# An antibody at the Arg97 loop of a DUF6362 protein

The target was a DUF6362 domain-containing protein from Pseudomonadota, possibly one domain of a longer chain. The binder was an antibody Fv, numbered here sequentially along each chain. All structures and outcomes below were computed, and no affinity was measured.

Target sequence: MTAEDLISRLEAAGATLLALPSHGYSTQLRTMKFDVVHTALEAYGWQSTMVRPAMPSAADISRMDEVFGWLTIIPETKYVLRRILGARALVHPITGRHLFPWRRIATMLGADHKSIQRWHTQGIELVLQGINERR

Starting design: VH: EVQLVESGGGLVQPGRSLRLSCTTSGFTFSKYGISWFRQAPGKGLEWVGFIRRKVLKSTAEYAAFVKGRFTISRDDSRSIAYLQMTSLKPEDTAVYYCSRDSRTDPDDEYWGQGTLVTVSS VL: DILMTQTPLSLSVTPGQPASISCKSSQSLDIIGIDTYLYWYLQKPGQSPQLLIYEVSIRASGVPERFSGSGSGTDFTLKIRRVEAEDVGVYYCMQDTLIPPTFGQGTKVEIK

Folding the sequences together gives this model.
């Protein structure tokens, strides 16, 4: 798996999450692996009822669960990398825009946006290494 | 450095077809949407359409005035986007621009230099 | 389609003086849960358009601090605190909050 493939899967997972009804989140979606994306959604002010994309399939949801589970590969001591990857995964399911451009994440974290981009790359590399080691 | 270069413009008779290319370099093409704009001589800018990035299934959207006549496509392996124009009309005469679509990451939007399409007898 | 109306259509400015360009949309660009995708472009003579401002007020990379954007709802403004000779060209607003993306008519800025 390449970094590009992982980024694409994360964005698909984020779009799947945003397409779900807010009150329809399963108890499985309330696990620790979803914490960073739910925190980012709350900071953004996301309201799923404003735009109604097509309901995700069961297969879409299963892929989302797997991909967000990979974020736990990043150790707790580097939790900020999980936050960055989670926020960048949030892609609007209709418009295709990131809910969090690099500069918005930079403002949230009190860092410059080039640092956010470097940390995103580091987080992607850690997840890739962990995925490859599990094989 | 990010570059986009349009090519394929020229003089063409009404009713004929023309394919424009947007050749890109300096970025990971598959991560970005590509937008097409045009500007008739001495006039303002118009949006023609765009094609979404790979993760969004490379779907395209079009302005109403080109509906059914223009098709946008992309070849991620070659980092090229295409604008296929058919049933060309004199009012399609314009400089055509491609750009790296700001919907992906708005901080640095890049435009090509443009290619002139002239539709005339 | 959202009509974007710019005023003035032409502006002649003494170097070092402020300039202000208004852009008004035919309907509100404020949608809860979606950012306002209001853009400002500058097209210098003989050049491709270049992005100045995105999301109403955020300067694009490399854009001087003398440029600022503001507004909400239907009313948006580009301000140039002190116009310089390099600022001549045609300024366009564009909205991409609602499909299809639409441009204002342009405002030609000249030095005088």
């Amino acid at each position: 798996m390449t970094a590009e493939d992982l980024i694409s899967r994360l964005e698909a997972a984020g779009a799947t999450l945003l397409a779900l009804p807010s009150h329809g989140y399963s108890t499985q979606l309330r696990t620790m692996k979803f914490d960073v994306v739910h925190t980012a959604l709350e900071a953004y002010g996301w309201q799923s009822t404003m735009v109604r994309p097509a309901m995700p399939s069961a297969a879409d949801i299963s892929r989302m669960d797997e991909v967000f589970g990979w974020l736990t590969i990043i150790p707790e001591t580097k939790y900020v990398l999980r936050r960055i990857l989670g926020a960048r995964a949030l892609v609007h399911p209709i418009t295709g825009r990131h809910l969090f451009p690099w500069r918005r994440i930079a403002t949230m974290l009190g860092a410059d946006h080039k640092s956010i981009q470097r940390w995103h790359t580091q987080g992607i590399e850690l997840v890739l290494q962990g995925i490859n080691e599990r094989r | 450095e990010v570059q986009l270069v349009e090519s394929g413009g020229g003089l063409v008779q009404p009713g004929r077809s023309l394919r424009l290319s947007c050749t890109t370099s300096g970025f990971t093409f598959s991560k970005y949407g590509i937008s097409w704009f045009r500007q008739a001589p001495g006039k303002g800018l118009e949006w023609v359409g765009f094609i979404r990035r790979k993760v969004l299934k490379s779907t395209a959207e079009y302005a109403a005035f080109v509906k059914g006549r223009f098709t946008i496509s992309r070849d991620d392996s070659r980092s090229i986007a295409y604008l296929q124009m058919t049933s060309l009309k004199p009012e399609d005469t314009a400089v055509y621009y491609c750009s790296r679509d700001s919907r992906t990451d708005p901080d640095d939007e890049y435009w090509g230099q443009g290619t002139l399409v002239t539709v005339s007898s | 389609d959202i009509l974007m109306t710019q005023t003035p259509l032409s502006l002649s400015v003494t170097p070092g003086q402020p300039a202000s360009i208004s852009c008004k949309s035919s309907q509100s660009l404020d949608i809860i849960g979606i950012d306002t995708y209001l853009y400002w472009y500058l097209q210098k003579p003989g050049q491709s358009p270049q992005l100045l401002i995105y999301e109403v007020s955020i300067r694009a990379s490399g854009v001087p601090e003398r440029f600022s954007g503001s507004g909400s709802g239907t009313d948006f403004t580009l301000k140039i605190r002190r116009v310089e000779a390099e600022d001549v060209g045609v300024y366009y607003c564009m909205q991409d909050t609602l499909i299809p993306p639409t441009f204002g008519q342009g405002t030609k800025v000249e030095i005088k």

The Fv sat over a target loop running from Val91 to His98. Target Arg97 met light-chain Tyr37, Tyr39 and Asp96, along with heavy-chain Arg103. The heavy-chain CDR-H2 loop reached a target helix bearing Ser8, Glu11 and Ala12, while light-chain Asp35 and Glu55 paired with target Arg104.

Each variant was built on the best design so far, called the template, and compared with it.

## CDR-H3 and the target's arginines

Heavy-chain R103P replaced an arginine that lay against target Arg97, despite their shared positive charge. With this swap, predicted affinity fell. No reliable pose emerged, but proline may have lacked the reach to maintain that contact.

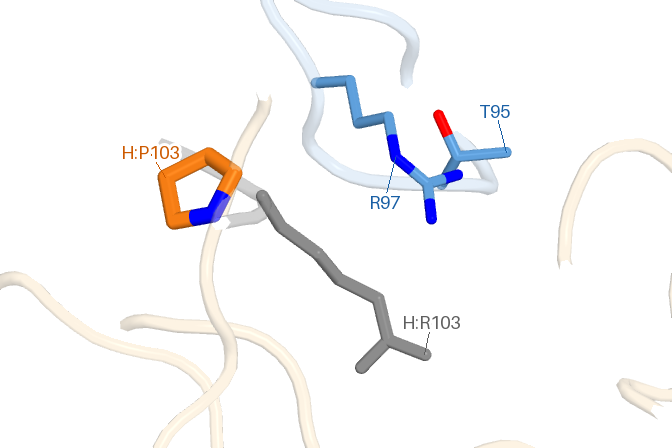
Heavy-chain R103P beside target Thr95 and Arg97, with the old side chain gray, the new one orange and target residues blue. Here and below, any dashes link polar atoms that lie close in one sampled model; only those that persist from model to model count as bonds in the text.

Heavy-chain R103Y offered target Arg97 an aromatic ring in place of the same arginine. The expected effect on affinity was strongly detrimental, and the pose was again uncertain. Rings often stack well on arginine, but this spot may have suited a slender, flexible side chain better.

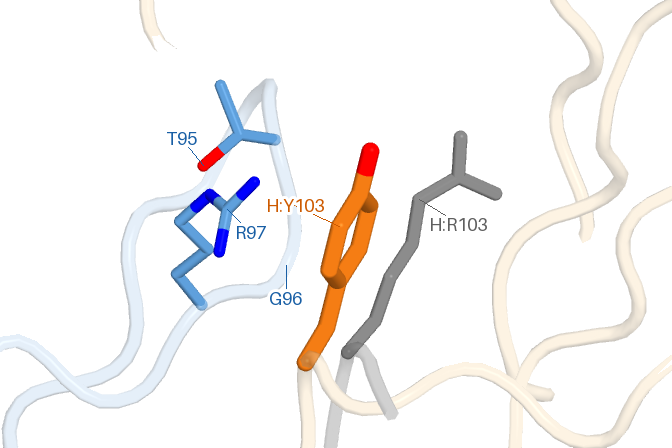
Heavy-chain R103Y with target Thr95, Gly96 and Arg97.

The next variant combined heavy-chain G33A with light-chain I58F. The glycine had no consistent target contact, and the isoleucine grazed target Arg103. All told, the variant was predicted to bind about as well as the template, which was retained. The alanine found no partner, while the phenylalanine rested on target Arg103 and heavy-chain Asp105 settled against target Trp102. The extra packing apparently brought no net benefit.

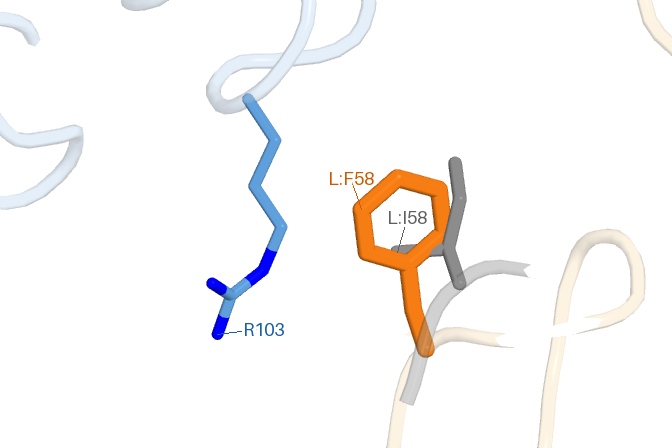
Light-chain I58F beside target Arg103.

Light-chain D35N/D96T neutralized two acids. Asp35 had formed a salt bridge with target Arg104, while Asp96 held target Arg97 through a salt bridge and a backbone hydrogen bond. When both swaps were made, predicted binding went down sharply. The complex could not be modelled with confidence. Losing charge pairing was a likely cause, though neither acid was tested alone.

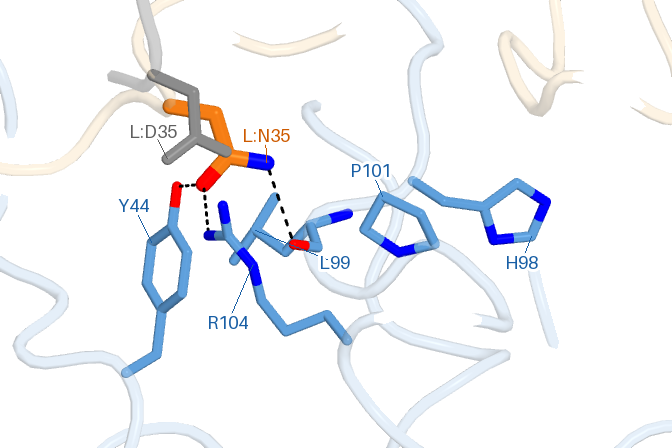
Light-chain D35N among target Tyr44, His98, Leu99, Pro101 and Arg104.

## CDR-H2 and the Glu11 helix

Heavy-chain V55A was paired with light-chain I32P. The valine had nestled against target Ser8, Glu11 and Ala12, and the isoleucine against target Met50. The effect on modelled binding was highly favorable, and this variant became the template.

The alanine still touched target Ser8 and Glu11, the proline only brushed target Gln47, and heavy-chain Lys57 gained a salt bridge to target Asp60. A smaller side chain may have let CDR-H2 seat better, or proline may have steadied CDR-L1. Their contributions could not be separated.

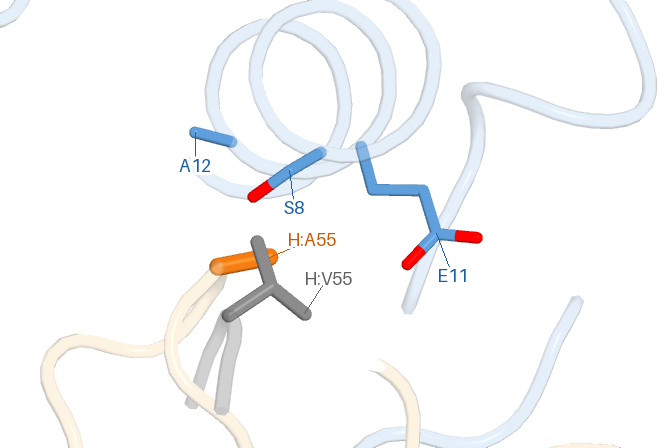
Heavy-chain V55A against target Ser8, Glu11 and Ala12.

Heavy-chain A55M came with light-chain Y37Q, changing the alanine on that helix and a tyrosine lying against target Arg97. These swaps lowered predicted affinity substantially. Methionine contacted target Glu11 and Ala12 but no longer Ser8, while glutamine kept contact with target Arg97 and added a hydrogen bond. Crowding at the helix or loss of the ring's broad face could have outweighed that bond.

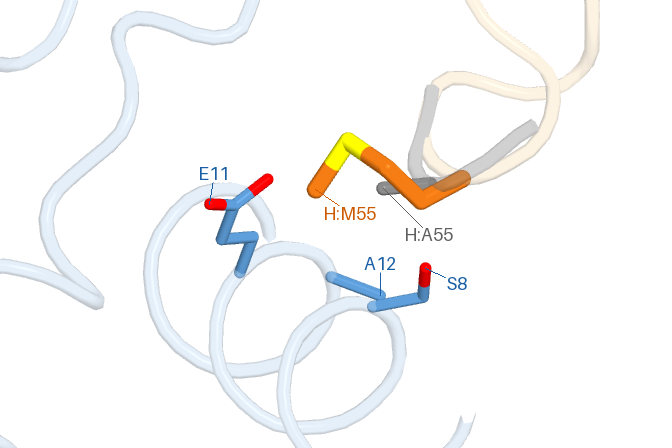
Heavy-chain A55M against target Ser8, Glu11 and Ala12.

Heavy-chain R53H/D105S altered an arginine that both formed a salt bridge with target Glu11 and hydrogen-bonded to the backbone of target Gly96. The aspartate, in this template, only skimmed target Trp102. The computed effect on affinity was severely detrimental. Histidine managed just a hydrogen bond to target Glu11, and serine had no lasting contact. Shorter and mostly neutral, histidine probably could not link helix and loop as arginine had, although the serine may also have cost something.

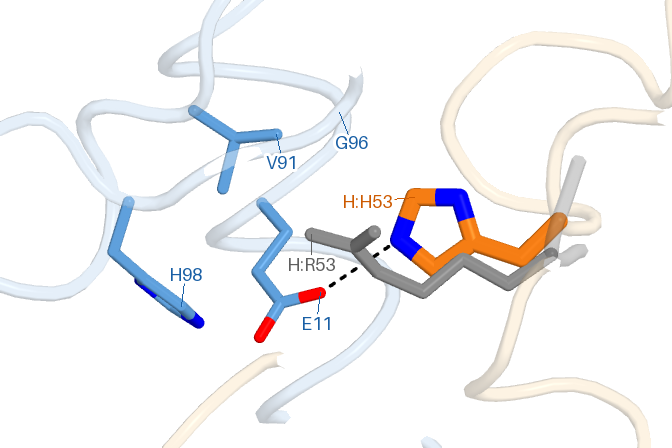
Heavy-chain R53H with target Glu11, Val91, Gly96 and His98.

## Around target Arg97

Heavy-chain R103K, with light-chain D35L, changed the arginine alongside target Arg97 and the acid paired with target Arg104. Overall, this variant was predicted to bind more weakly. Lysine lay against target Thr95 and Arg97, preserving the like-charge pairing, whereas leucine made only glancing contact with target Arg104. The missing salt bridge was a plausible cause, but lysine may also have been an imperfect stand-in.

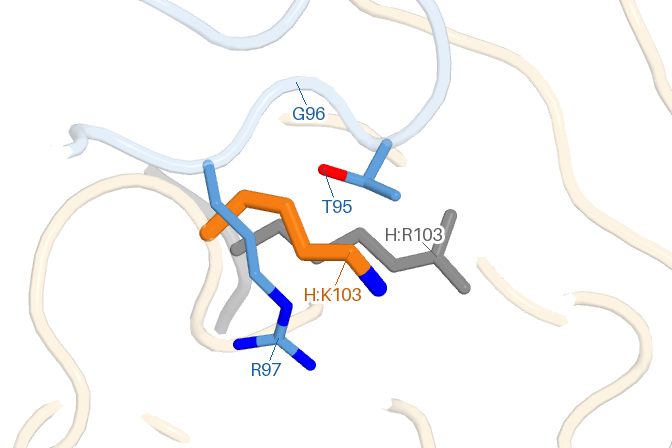
Heavy-chain R103K beside target Thr95, Gly96 and Arg97.

Heavy-chain R103D reversed the charge next to target Arg97. It was joined by light-chain G33Y, at a glycine with a backbone hydrogen bond to target Tyr44. With both in place, expected binding dropped steeply, and no dependable pose was found. The bulky tyrosine could have been responsible. Still, every variant replacing heavy-chain Arg103 had fared worse, suggesting that arginine's length and flat tip mattered more than the apparent repulsion.

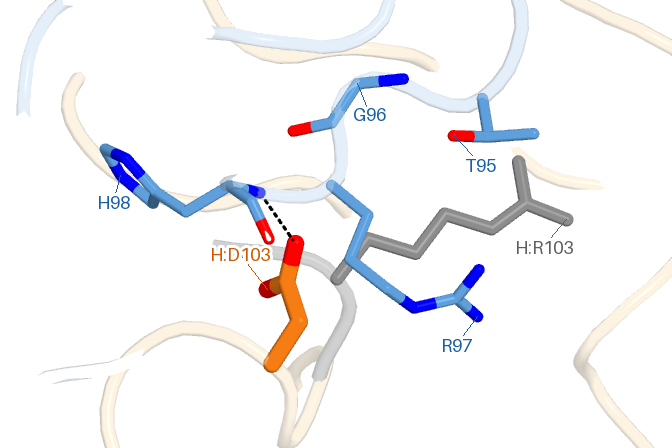
Heavy-chain R103D with target Thr95, Gly96, Arg97 and His98.

Light-chain Y37E/Y39W replaced two tyrosines at target Arg97, the first packed against it and the second hydrogen-bonded to it. The effect on predicted binding was detrimental. Glutamate stayed against the arginine and gained a salt bridge, but tryptophan scarcely reached it. As in the Y37Q variant, a new polar bond accompanied a loss, hinting that the original tyrosines fitted this arginine better.

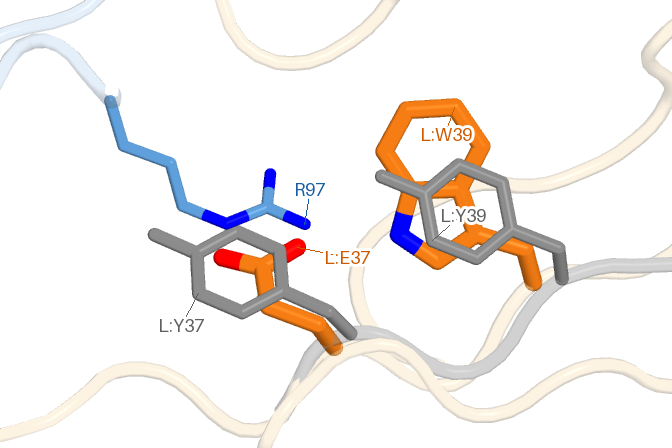
Light-chain Y37E/Y39W around target Arg97.

## The rim and the Ile94 backbone

Light-chain G33N/I58F changed the glycine with the backbone bond to target Tyr44 and an isoleucine that by then had no stable target contact. Through these swaps, predicted affinity rose, and the variant became the template.

Asparagine kept the backbone bond and added packing against target Tyr44, while phenylalanine only brushed target Arg103. Since I58F had appeared earlier in a neutral variant, asparagine was the likelier contributor, though that comparison involved another template and partner swap.

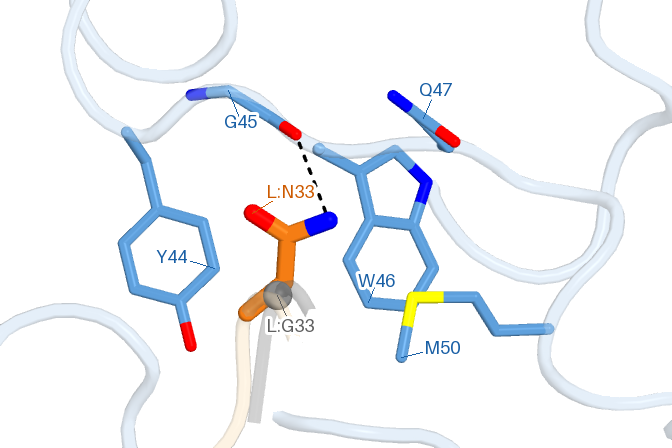
Light-chain G33N near target Tyr44, Gly45, Trp46, Gln47 and Met50.

Heavy-chain R52Y was combined with light-chain F58L. The arginine had rested on target Ile94 and hydrogen-bonded to its backbone, and the phenylalanine had grazed target Arg103. The expected effect on affinity was strongly detrimental.

Tyrosine made only a faint contact with target Thr95, leucine had no steady partner, and the pose shifted. Heavy-chain Asp105 gained bonds to target Arg88 and Trp102, and heavy-chain Asp107 met target Arg103, but heavy-chain Lys57 lost target Asp60. The arginine's backbone bond may have helped hold the Fv in register.

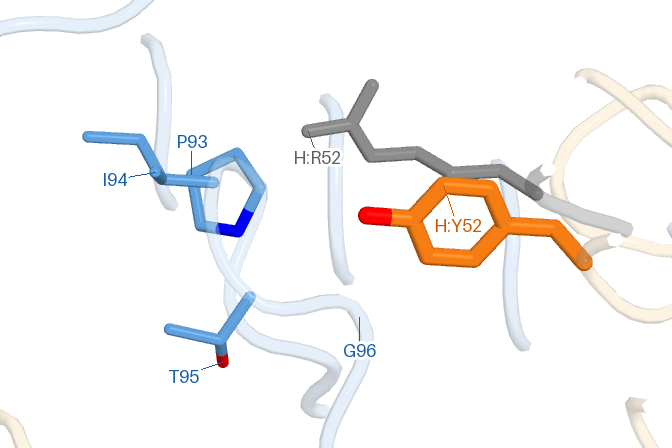
Heavy-chain R52Y beside target Pro93, Ile94, Thr95 and Gly96.

Light-chain P32E changed a proline that no longer had a consistent target contact. All told, the variant was predicted to bind about the same, and proline stayed. Glutamate found no partner either, so proline's rigidity seemed unnecessary in this template.

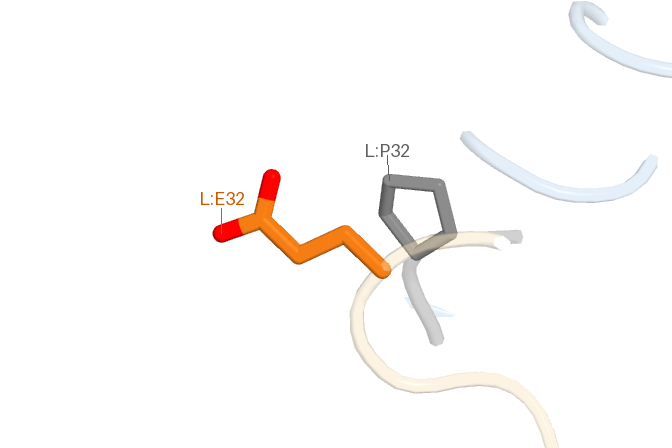
Light-chain P32E, with the old binder laid onto the new pose and no target residue close enough to draw.

Heavy-chain K31L replaced a CDR-H1 lysine that had no regular contact with the target. With this single swap, predicted binding went up, and the variant became the template.

Leucine packed against target Glu4, Ile7 and Ser8, probably supplying a compact nonpolar surface that suited the helix. Elsewhere, heavy-chain Ala55 gained contact with target Ala12, heavy-chain Leu56 met target Pro93, and light-chain Asp96 regained its backbone bond to target Arg97. Heavy-chain Arg52 lost its packing on target Ile94 but kept the hydrogen bond.

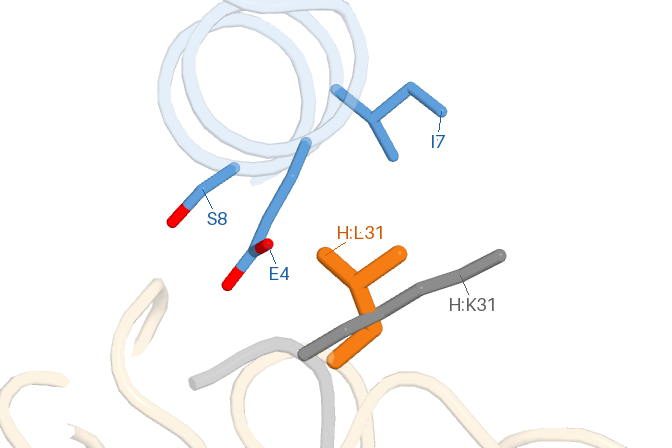
Heavy-chain K31L against target Glu4, Ile7 and Ser8.

## The whole interface

The best design carried heavy-chain K31L/V55A and light-chain I32P/G33N/I58F. It was predicted to bind far better than the starting design, with a confidently modelled interface.

Final design: VH: EVQLVESGGGLVQPGRSLRLSCTTSGFTFSLYGISWFRQAPGKGLEWVGFIRRKALKSTAEYAAFVKGRFTISRDDSRSIAYLQMTSLKPEDTAVYYCSRDSRTDPDDEYWGQGTLVTVSS VL: DILMTQTPLSLSVTPGQPASISCKSSQSLDIPNIDTYLYWYLQKPGQSPQLLIYEVSFRASGVPERFSGSGSGTDFTLKIRRVEAEDVGVYYCMQDTLIPPTFGQGTKVEIK

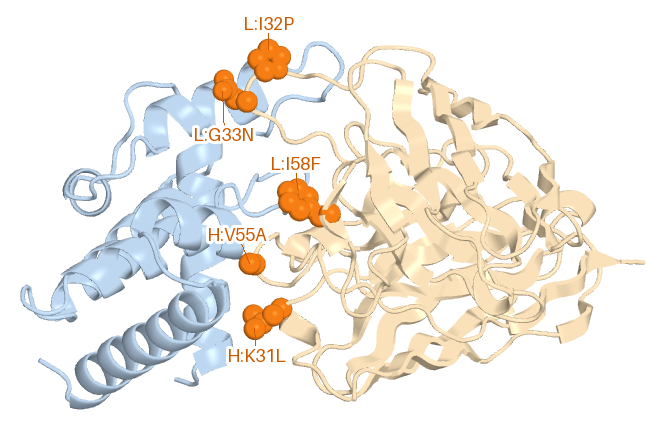
The final complex, with the target pale blue, the binder pale orange and side chains that differ from the start as orange spheres.

## What this target wants

At the target loop, the predictions favored keeping heavy-chain Arg52, Arg53 and Arg103. In the final model they hydrogen-bonded to the backbone at target Ile94, Gly96 and Thr95, respectively, and heavy-chain Arg53 also paired with target Glu11. Target Arg97 was best served by light-chain Asp96 and Tyr37, with light-chain Tyr39 retained. Further salt bridges joined light-chain Asp35 to target Arg104 and heavy-chain Lys57 to target Asp60.

Along the target's Glu4 to Ala12 helix, the predictions favored nonpolar side chains: leucine at heavy-chain 31 and a small alanine at heavy-chain 55. Asparagine suited light-chain 33, while light-chain 32 accepted proline or glutamate. Only the leucine's benefit was isolated by a single swap.

The predictions argued against neutralizing the light-chain acids, trading the heavy-chain arginines for rings or shorter residues, and adding bulk at heavy-chain 55, though much of that evidence came from paired swaps. A like-charge neighbor was not reason enough to remove a residue, and a new salt bridge did not guarantee better predicted binding.